Client: The target is a NurA domain-containing protein, with this sequence: MVYWKLPPRIKVLEALGCIADGRIKFLSDNEARVVGSDGTRTYRVVWDGKLGISSNDNGSLYKGYLGYPSIAFLMLKGILPFDEKLASALKGVPWRELNEKFRSYAATENYIRELLAEKGVSWVYVEAFVEKVLSEIKRLKPYRLG

The starting minibinder is: RLSDEEYDDIVDVFRLDDPGFPNALKNPRAYRRFRRRVVRLADELAERFGGRFDREVFIARAFAEARALA

Modelled complex:
């Protein structure tokens, strides 16, 4: 079995935004299409009904970590924690544009921190939620299909 | 240092997923299970937040919230 590496923290937030934007669409119980935040790319998620999952996003293909399309899929299946209020606050975030502009996940994260503060969302709440999701990924050990 | 409100935020995040939370005070087995979860979580959060995080304060607030809901 080939297990996915823990993703960068920002990818948990990208998954919440993906769900809040309505960018993940199920094709069946075991398959979904995910549209990137700028609408220019699509990803396909395939799931074995257990902990086997694969997606063709760059993180999954080239970095070997559980990418945000797979995280979003598992959140919607109830396997990973999901927070609707936090997801709603992340609606419309242009993740690709921000990541390309700042060229740093840390800098993008600082931008999101300020955005959420303006919406009354505590950054400690966000950090705790991200840790909750990463802890579950570490415990469950989702694996690559194939 | 985290504020009292920030500790409450953390407790709120994790309480949403703990279906045994309301039973912790009335059942010794549920109490031990809840306490193990809180301690494990406190260790993980201490790792994440570093010196800003006081695990004893967090544990105390988690049980205070459980008591308030009982």
């Amino acid at each position: 079995m080939v297990y996915w590496k823990l993703p960068p923290r920002i990818k948990v937030l990208e998954a919440l935004g993906c769900i809040a934007d309505g960018r993940i669409k199920f094709l069946s119980d075991n398959e979904a299409r995910v549209v990137g935040s700028d609408g220019t790319r699509t990803y396909r998620v395939v799931w074995d009904g257990k902990l086997g999952i694969s997606s063709n996003d760059n993180g999954s293909l080239y970095k070997g970590y559980l990418g945000y399309p797979s995280i979003a899929f598992l959140m919607l299946k109830g396997i990973l924690p999901f927070d609707e209020k936090l997801a709603s606050a992340l609606k419309g975030v242009p993740w690709r544009e921000l990541n390309e502009k700042f060229r740093s996940y840390a800098a993008t994260e600082n931008y999101i921190r300020e955005l959420l503060a303006e919406k009354g969302v505590s950054w400690v709440y966000v950090e705790a939620f991200v840790e909750k999701v990463l802890s579950e990924i570490k415990r469950l050990k989702p694996y690559r299909l194939g | 240092r985290l504020s009292d409100e920030e500790y409450d935020d953390i407790v709120d995040v994790f309480r949403l997923d703990d279906p045994g939370f309301p039973n912790a005070l009335k059942n010794p087995r549920a109490y031990r299970r809840f306490r193990r979860r809180v301690v494990r979580l406190a260790d993980e959060l201490a790792e994440r937040f570093g010196g800003r995080f006081d695990r004893e304060v967090f544990i105390a607030r988690a049980f205070a919230e459980a008591r308030a809901l009982a």

Consultant: Every structure and effect discussed here is a computational prediction, unconfirmed by experiment.

Client: True or false: the binder mutations D9→L and D17→N together would boost affinity.

Consultant: False; predicted affinity goes down. D9, in the binder's first helix, hydrogen-bonds to target S122 and rests against Y125, while the binder's loop residue D17 has no steady partner. The variant has no reliable placement, and this trial cannot separate the two mutations.

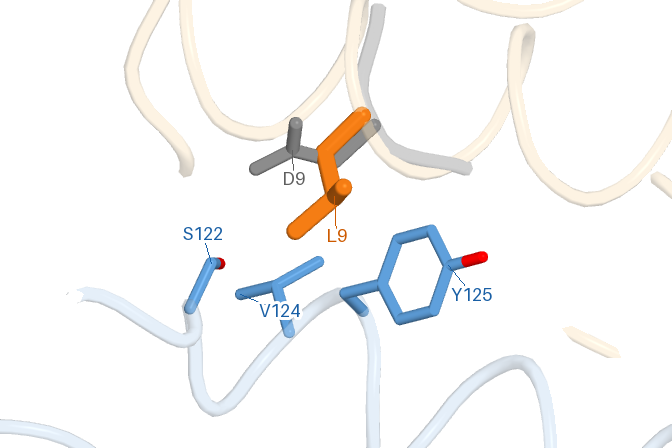
D9→L overlaid on the parent's pose near target S122, V124 and Y125, with the old side chain gray, the new one orange and target residues blue. Only one of the repeated predictions is pictured each time, with dashes for its possible hydrogen bonds; a bond that most other predictions lack is treated as absent in the text.

Client: Up, down, or flat: binding after F14→N?

Consultant: Down, as modelled. F14, in the first helix, lies against target A128 and K132. With asparagine, the binding arrangement becomes uncertain, perhaps because a small polar group covers that surface poorly.

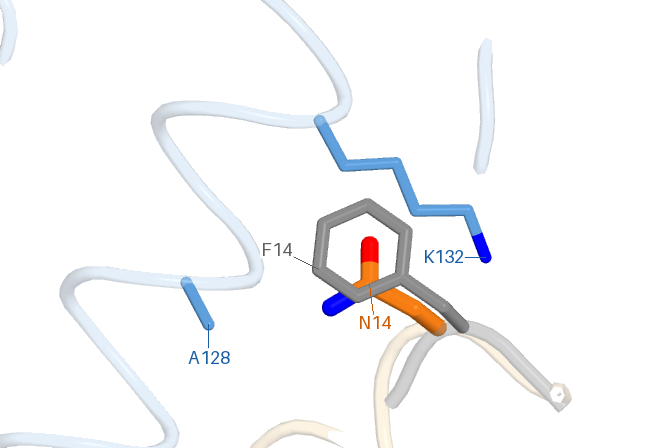
F14→N overlaid on the parent's pose, beside target A128 and K132.

Client: What would you expect V13→A to do to binding strength?

Consultant: Probably weaken it. Binder V13 nestles among target Y125, A128 and F129 and makes a backbone hydrogen bond to K132. Alanine gives no dependable complex, suggesting that valine's extra methyl groups help fill this hydrophobic patch.

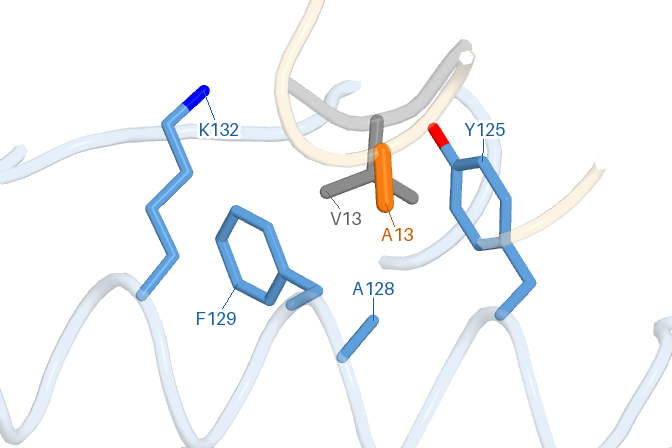
V13→A among target Y125, A128, F129 and K132.

Client: Does E6→L improve recognition of the target?

Consultant: No, predicted recognition worsens. E6, early in the first helix, touches target V124. Leucine might seem a natural partner for valine, but the variant cannot be placed reliably, and that contact does not explain why.

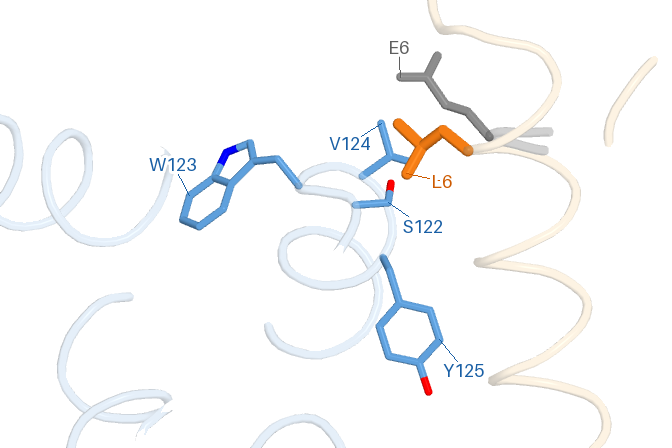
E6→L overlaid on the parent's pose, near target S122, W123, V124 and Y125.

Client: True or false: D9→L with L41→F would boost affinity.

Consultant: True, predicted affinity rises greatly, and this becomes the parent sequence. Binder L9 gives up the hydrogen bond to target S122 but stays against Y125. In the second helix, L41 has no steady contact, whereas F41 reaches target E131 and K132.

Nearby, binder V13 gains packing against target K132, binder F14 trades its packing there for a backbone hydrogen bond, and binder L16 meets target D83. A broader buried surface may explain the gain, though neither mutation can take sole credit.

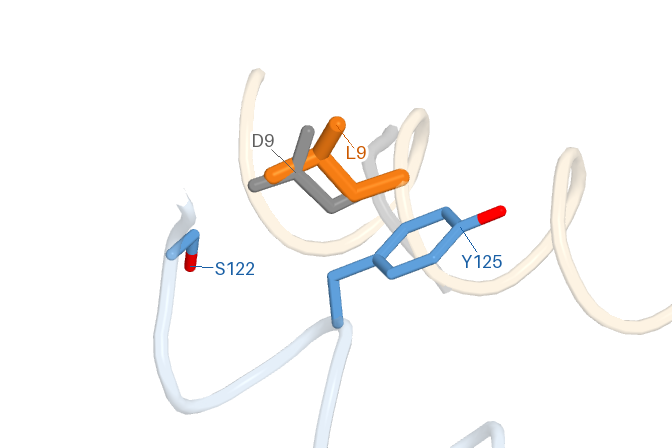
D9→L beside target S122 and Y125.

Client: Is binding up, down, or flat after D17→N alone?

Consultant: Sharply down, in the prediction. In the parent sequence, D17 only grazes target P81 and F82, yet asparagine leaves no convincing bound arrangement. Such faint contacts do not account for so large a loss.

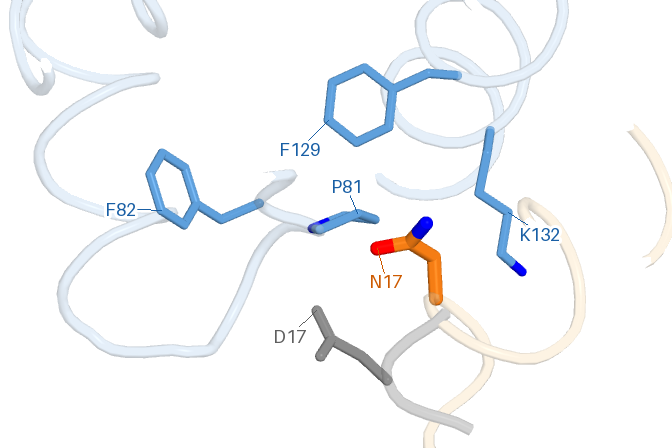
D17→N near target P81, F82, F129 and K132.

Client: What, if anything, should L16→D do to binding?

Consultant: I expect it to weaken binding. L16, in the binder's loop, contacts target D83 and F129 and forms a backbone hydrogen bond to K132. Aspartate merely brushes target Y125, and binder F14 also loses its backbone bond. A negative charge near target D83 may displace the loop.

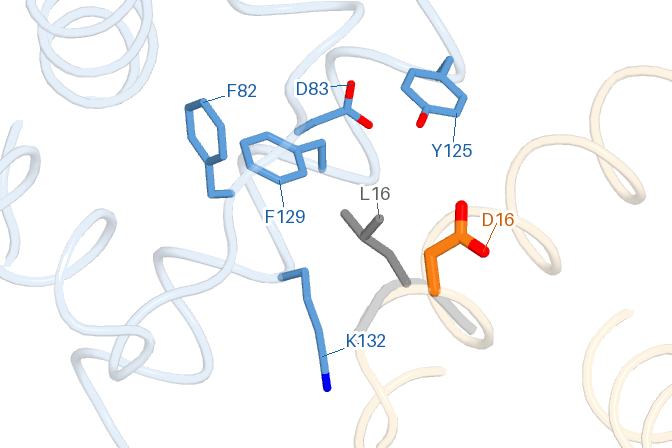
L16→D with target F82, D83, Y125, F129 and K132.

Client: Does L9→F confer better recognition?

Consultant: No, modelled recognition worsens. Phenylalanine keeps leucine's contact with target Y125 and adds S122. The ring may fit less comfortably there, but the contacts alone offer no explanation.

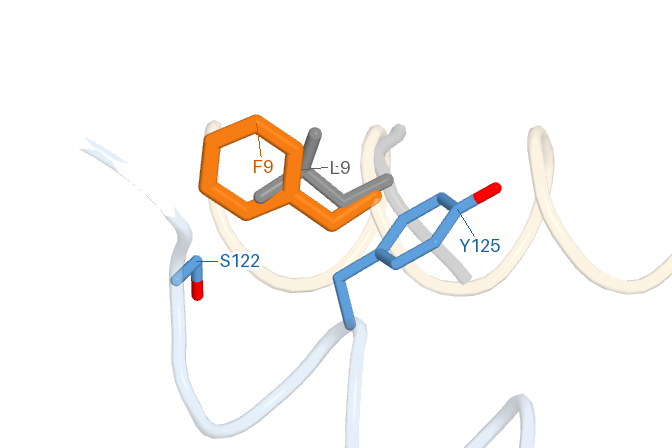
L9→F beside target S122 and Y125.

Client: True or false: F14→Q plus R15→Y would raise affinity.

Consultant: False; computed affinity falls. Binder F14's backbone bond to target K132 fades to a glancing contact, and Y15 lacks even R15's light touch on that lysine. Binder V13 and L16 lose their backbone bonds to it too, and L16 leaves target D83. Binder D17 gains a salt bridge with target K132 but approaches the like-charged E136. The new bridge apparently cannot replace the lost hydrogen bonds, and either mutation could be responsible.

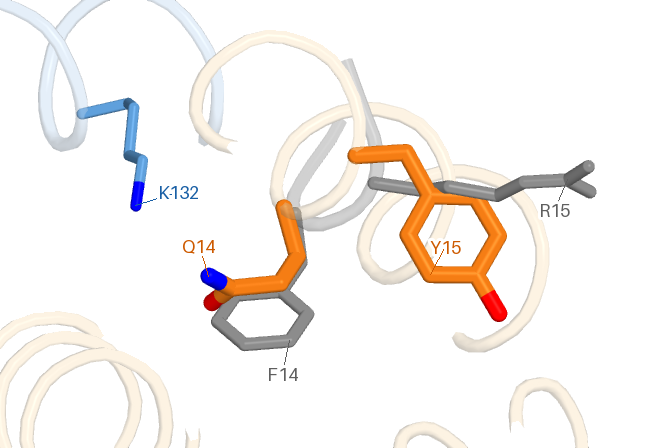
F14→Q and R15→Y beside target K132.

Client: Up, down, or flat after E6→A?

Consultant: Predicted binding is far down. Glutamate lies against target V124, while the alanine variant has no trustworthy placement. Since leucine also fares poorly, glutamate's charge or polarity may matter, possibly by supporting the start of the helix.

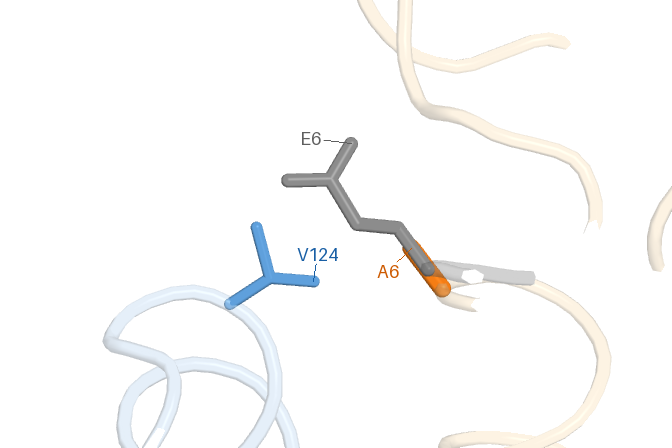
E6→A overlaid on the parent's pose, beside target V124.

Client: What would you expect from L9→I together with I10→W?

Consultant: Much weaker binding is predicted. Binder L9 rests on target Y125, and binder I10 fits against target V124 and A128. The variant's position is unresolved. Tryptophan may be too bulky for that close fit, although the branched isoleucine could contribute.

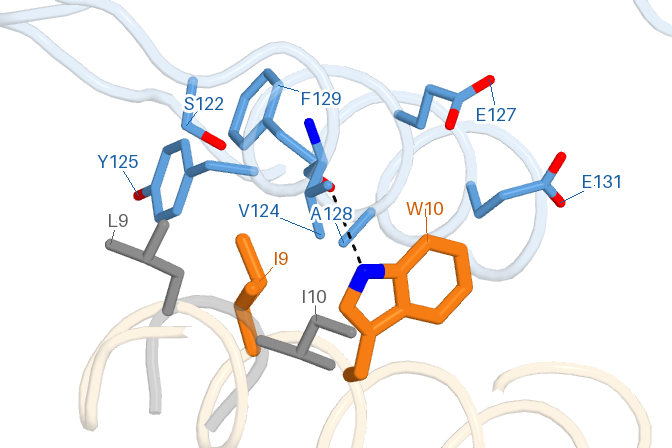
L9→I and I10→W near target S122, V124, Y125 and A128.

Client: Does R48→H improve recognition?

Consultant: Yes, predicted recognition improves, and the mutation joins the parent sequence. R48, in the second helix, forms a salt bridge with target E127 but also presses against the positively charged target R9. Histidine instead packs against target E127 and E131 and hydrogen-bonds to both, while binder E44 gains packing with target S135. The shorter, largely neutral side chain plausibly relieves repulsion while still engaging the acids.

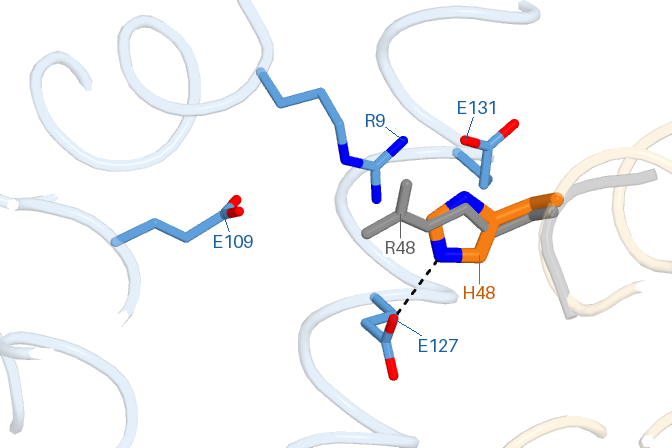
R48→H among target R9, E109, E127 and E131.

Client: True or false: D17→N would boost affinity in this new parent sequence.

Consultant: False; predicted affinity drops steeply. Here binder D17 hydrogen-bonds to the backbone of target F82, and asparagine again yields no reliable complex. A charged carboxylate may hold this loop in place better than a neutral amide.

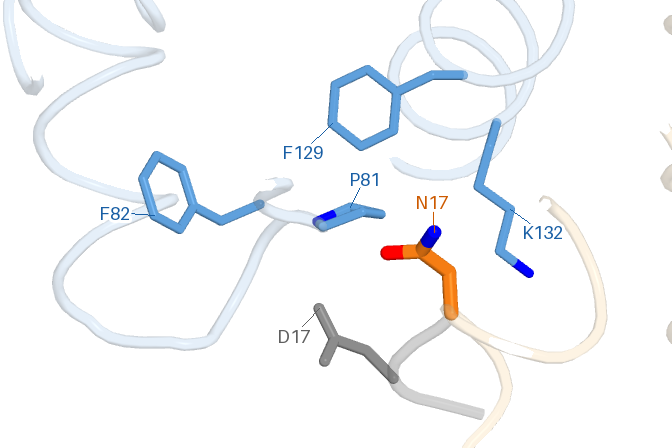
D17→N with target P81, F82, F129 and K132.

Client: Up, down, or flat: binding after L9→P?

Consultant: Far down, as computed. Both residues touch target Y125, so the contact does not explain it. Proline lacks the backbone hydrogen used in helical bonding and probably strains the first helix.

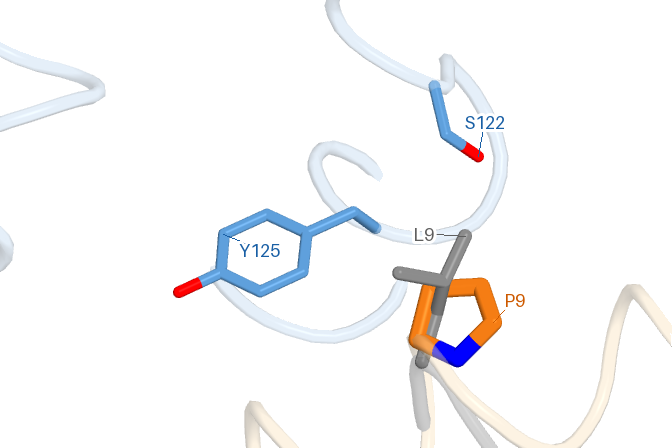
L9→P beside target S122 and Y125.

Client: What would you expect L16→G to do to binding strength?

Consultant: Probably strengthen it, and it is carried into the parent sequence. Leucine's packing with target D83 and F129 disappears, as does its backbone bond to K132, which glycine only skims. The contacts do not explain the gain. Glycine may let the loop relax without adding the charge that aspartate brings.

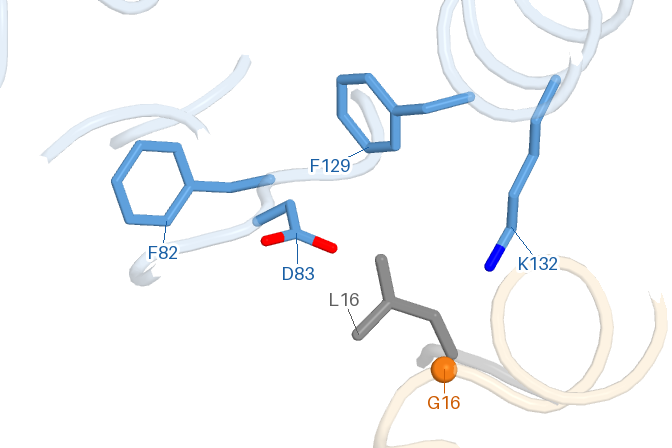
L16→G near target F82, D83, F129 and K132.

Client: Does R40→Q with F49→N confer better recognition?

Consultant: No, predicted recognition is much worse. In the binder's second helix, R40 contacts target R139, and F49 covers target V124 and E127. The variant cannot be positioned with confidence. Losing the aromatic cover is a plausible cause, but this trial does not isolate it.

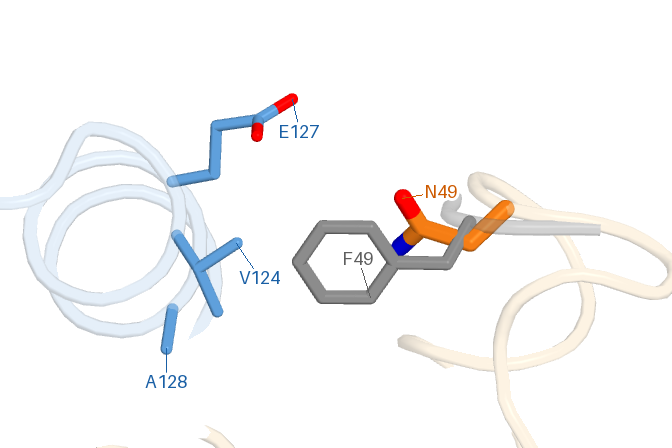
F49→N overlaid on the parent's pose, near target V124, E127 and A128.

Client: Which design is best overall?

Consultant: The one carrying D9→L, L16→G, L41→F and R48→H. It has a confidently modelled interface and is predicted to bind far better than the start: RLSDEEYDLIVDVFRGDDPGFPNALKNPRAYRRFRRRVVRFADELAEHFGGRFDREVFIARAFAEARALA

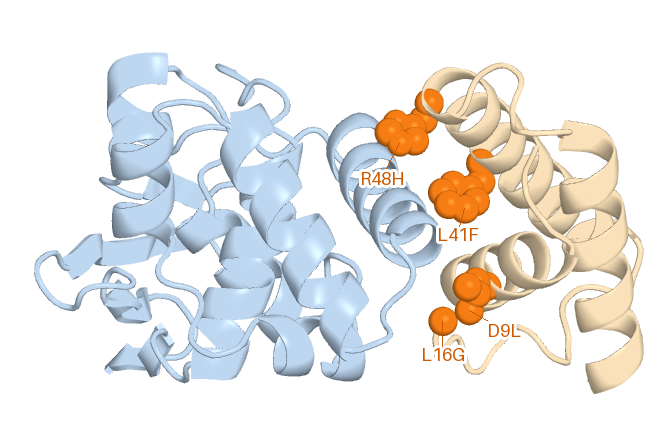
The final complex, with the target pale blue, the binder pale orange and side chains that differ from the start as orange spheres.

Client: What does this target want from a binder?

Consultant: The predictions favor hydrophobic cover along the target helix from V124 to K132. The binder's first helix supplies medium-sized aliphatic side chains at L9, I10 and V13, with V13 and F14 making backbone hydrogen bonds to target K132. Its second helix adds F41, L45 and F49. Polar partners complete the surface: binder H48 for target E127 and E131, and binder E44 for target S135 and K138, though E44 and L45 are never varied.

They also favor keeping the binder's acidic E6 and D17 and aromatic F14, with glycine at position 16. They disfavor shrinking V13, phenylalanine or proline at 9, aspartate at 16, and probably a positive charge beside target R9. Extra bulk at binder position 10 and a polar residue at 49 look risky too, though that evidence comes only from paired mutations.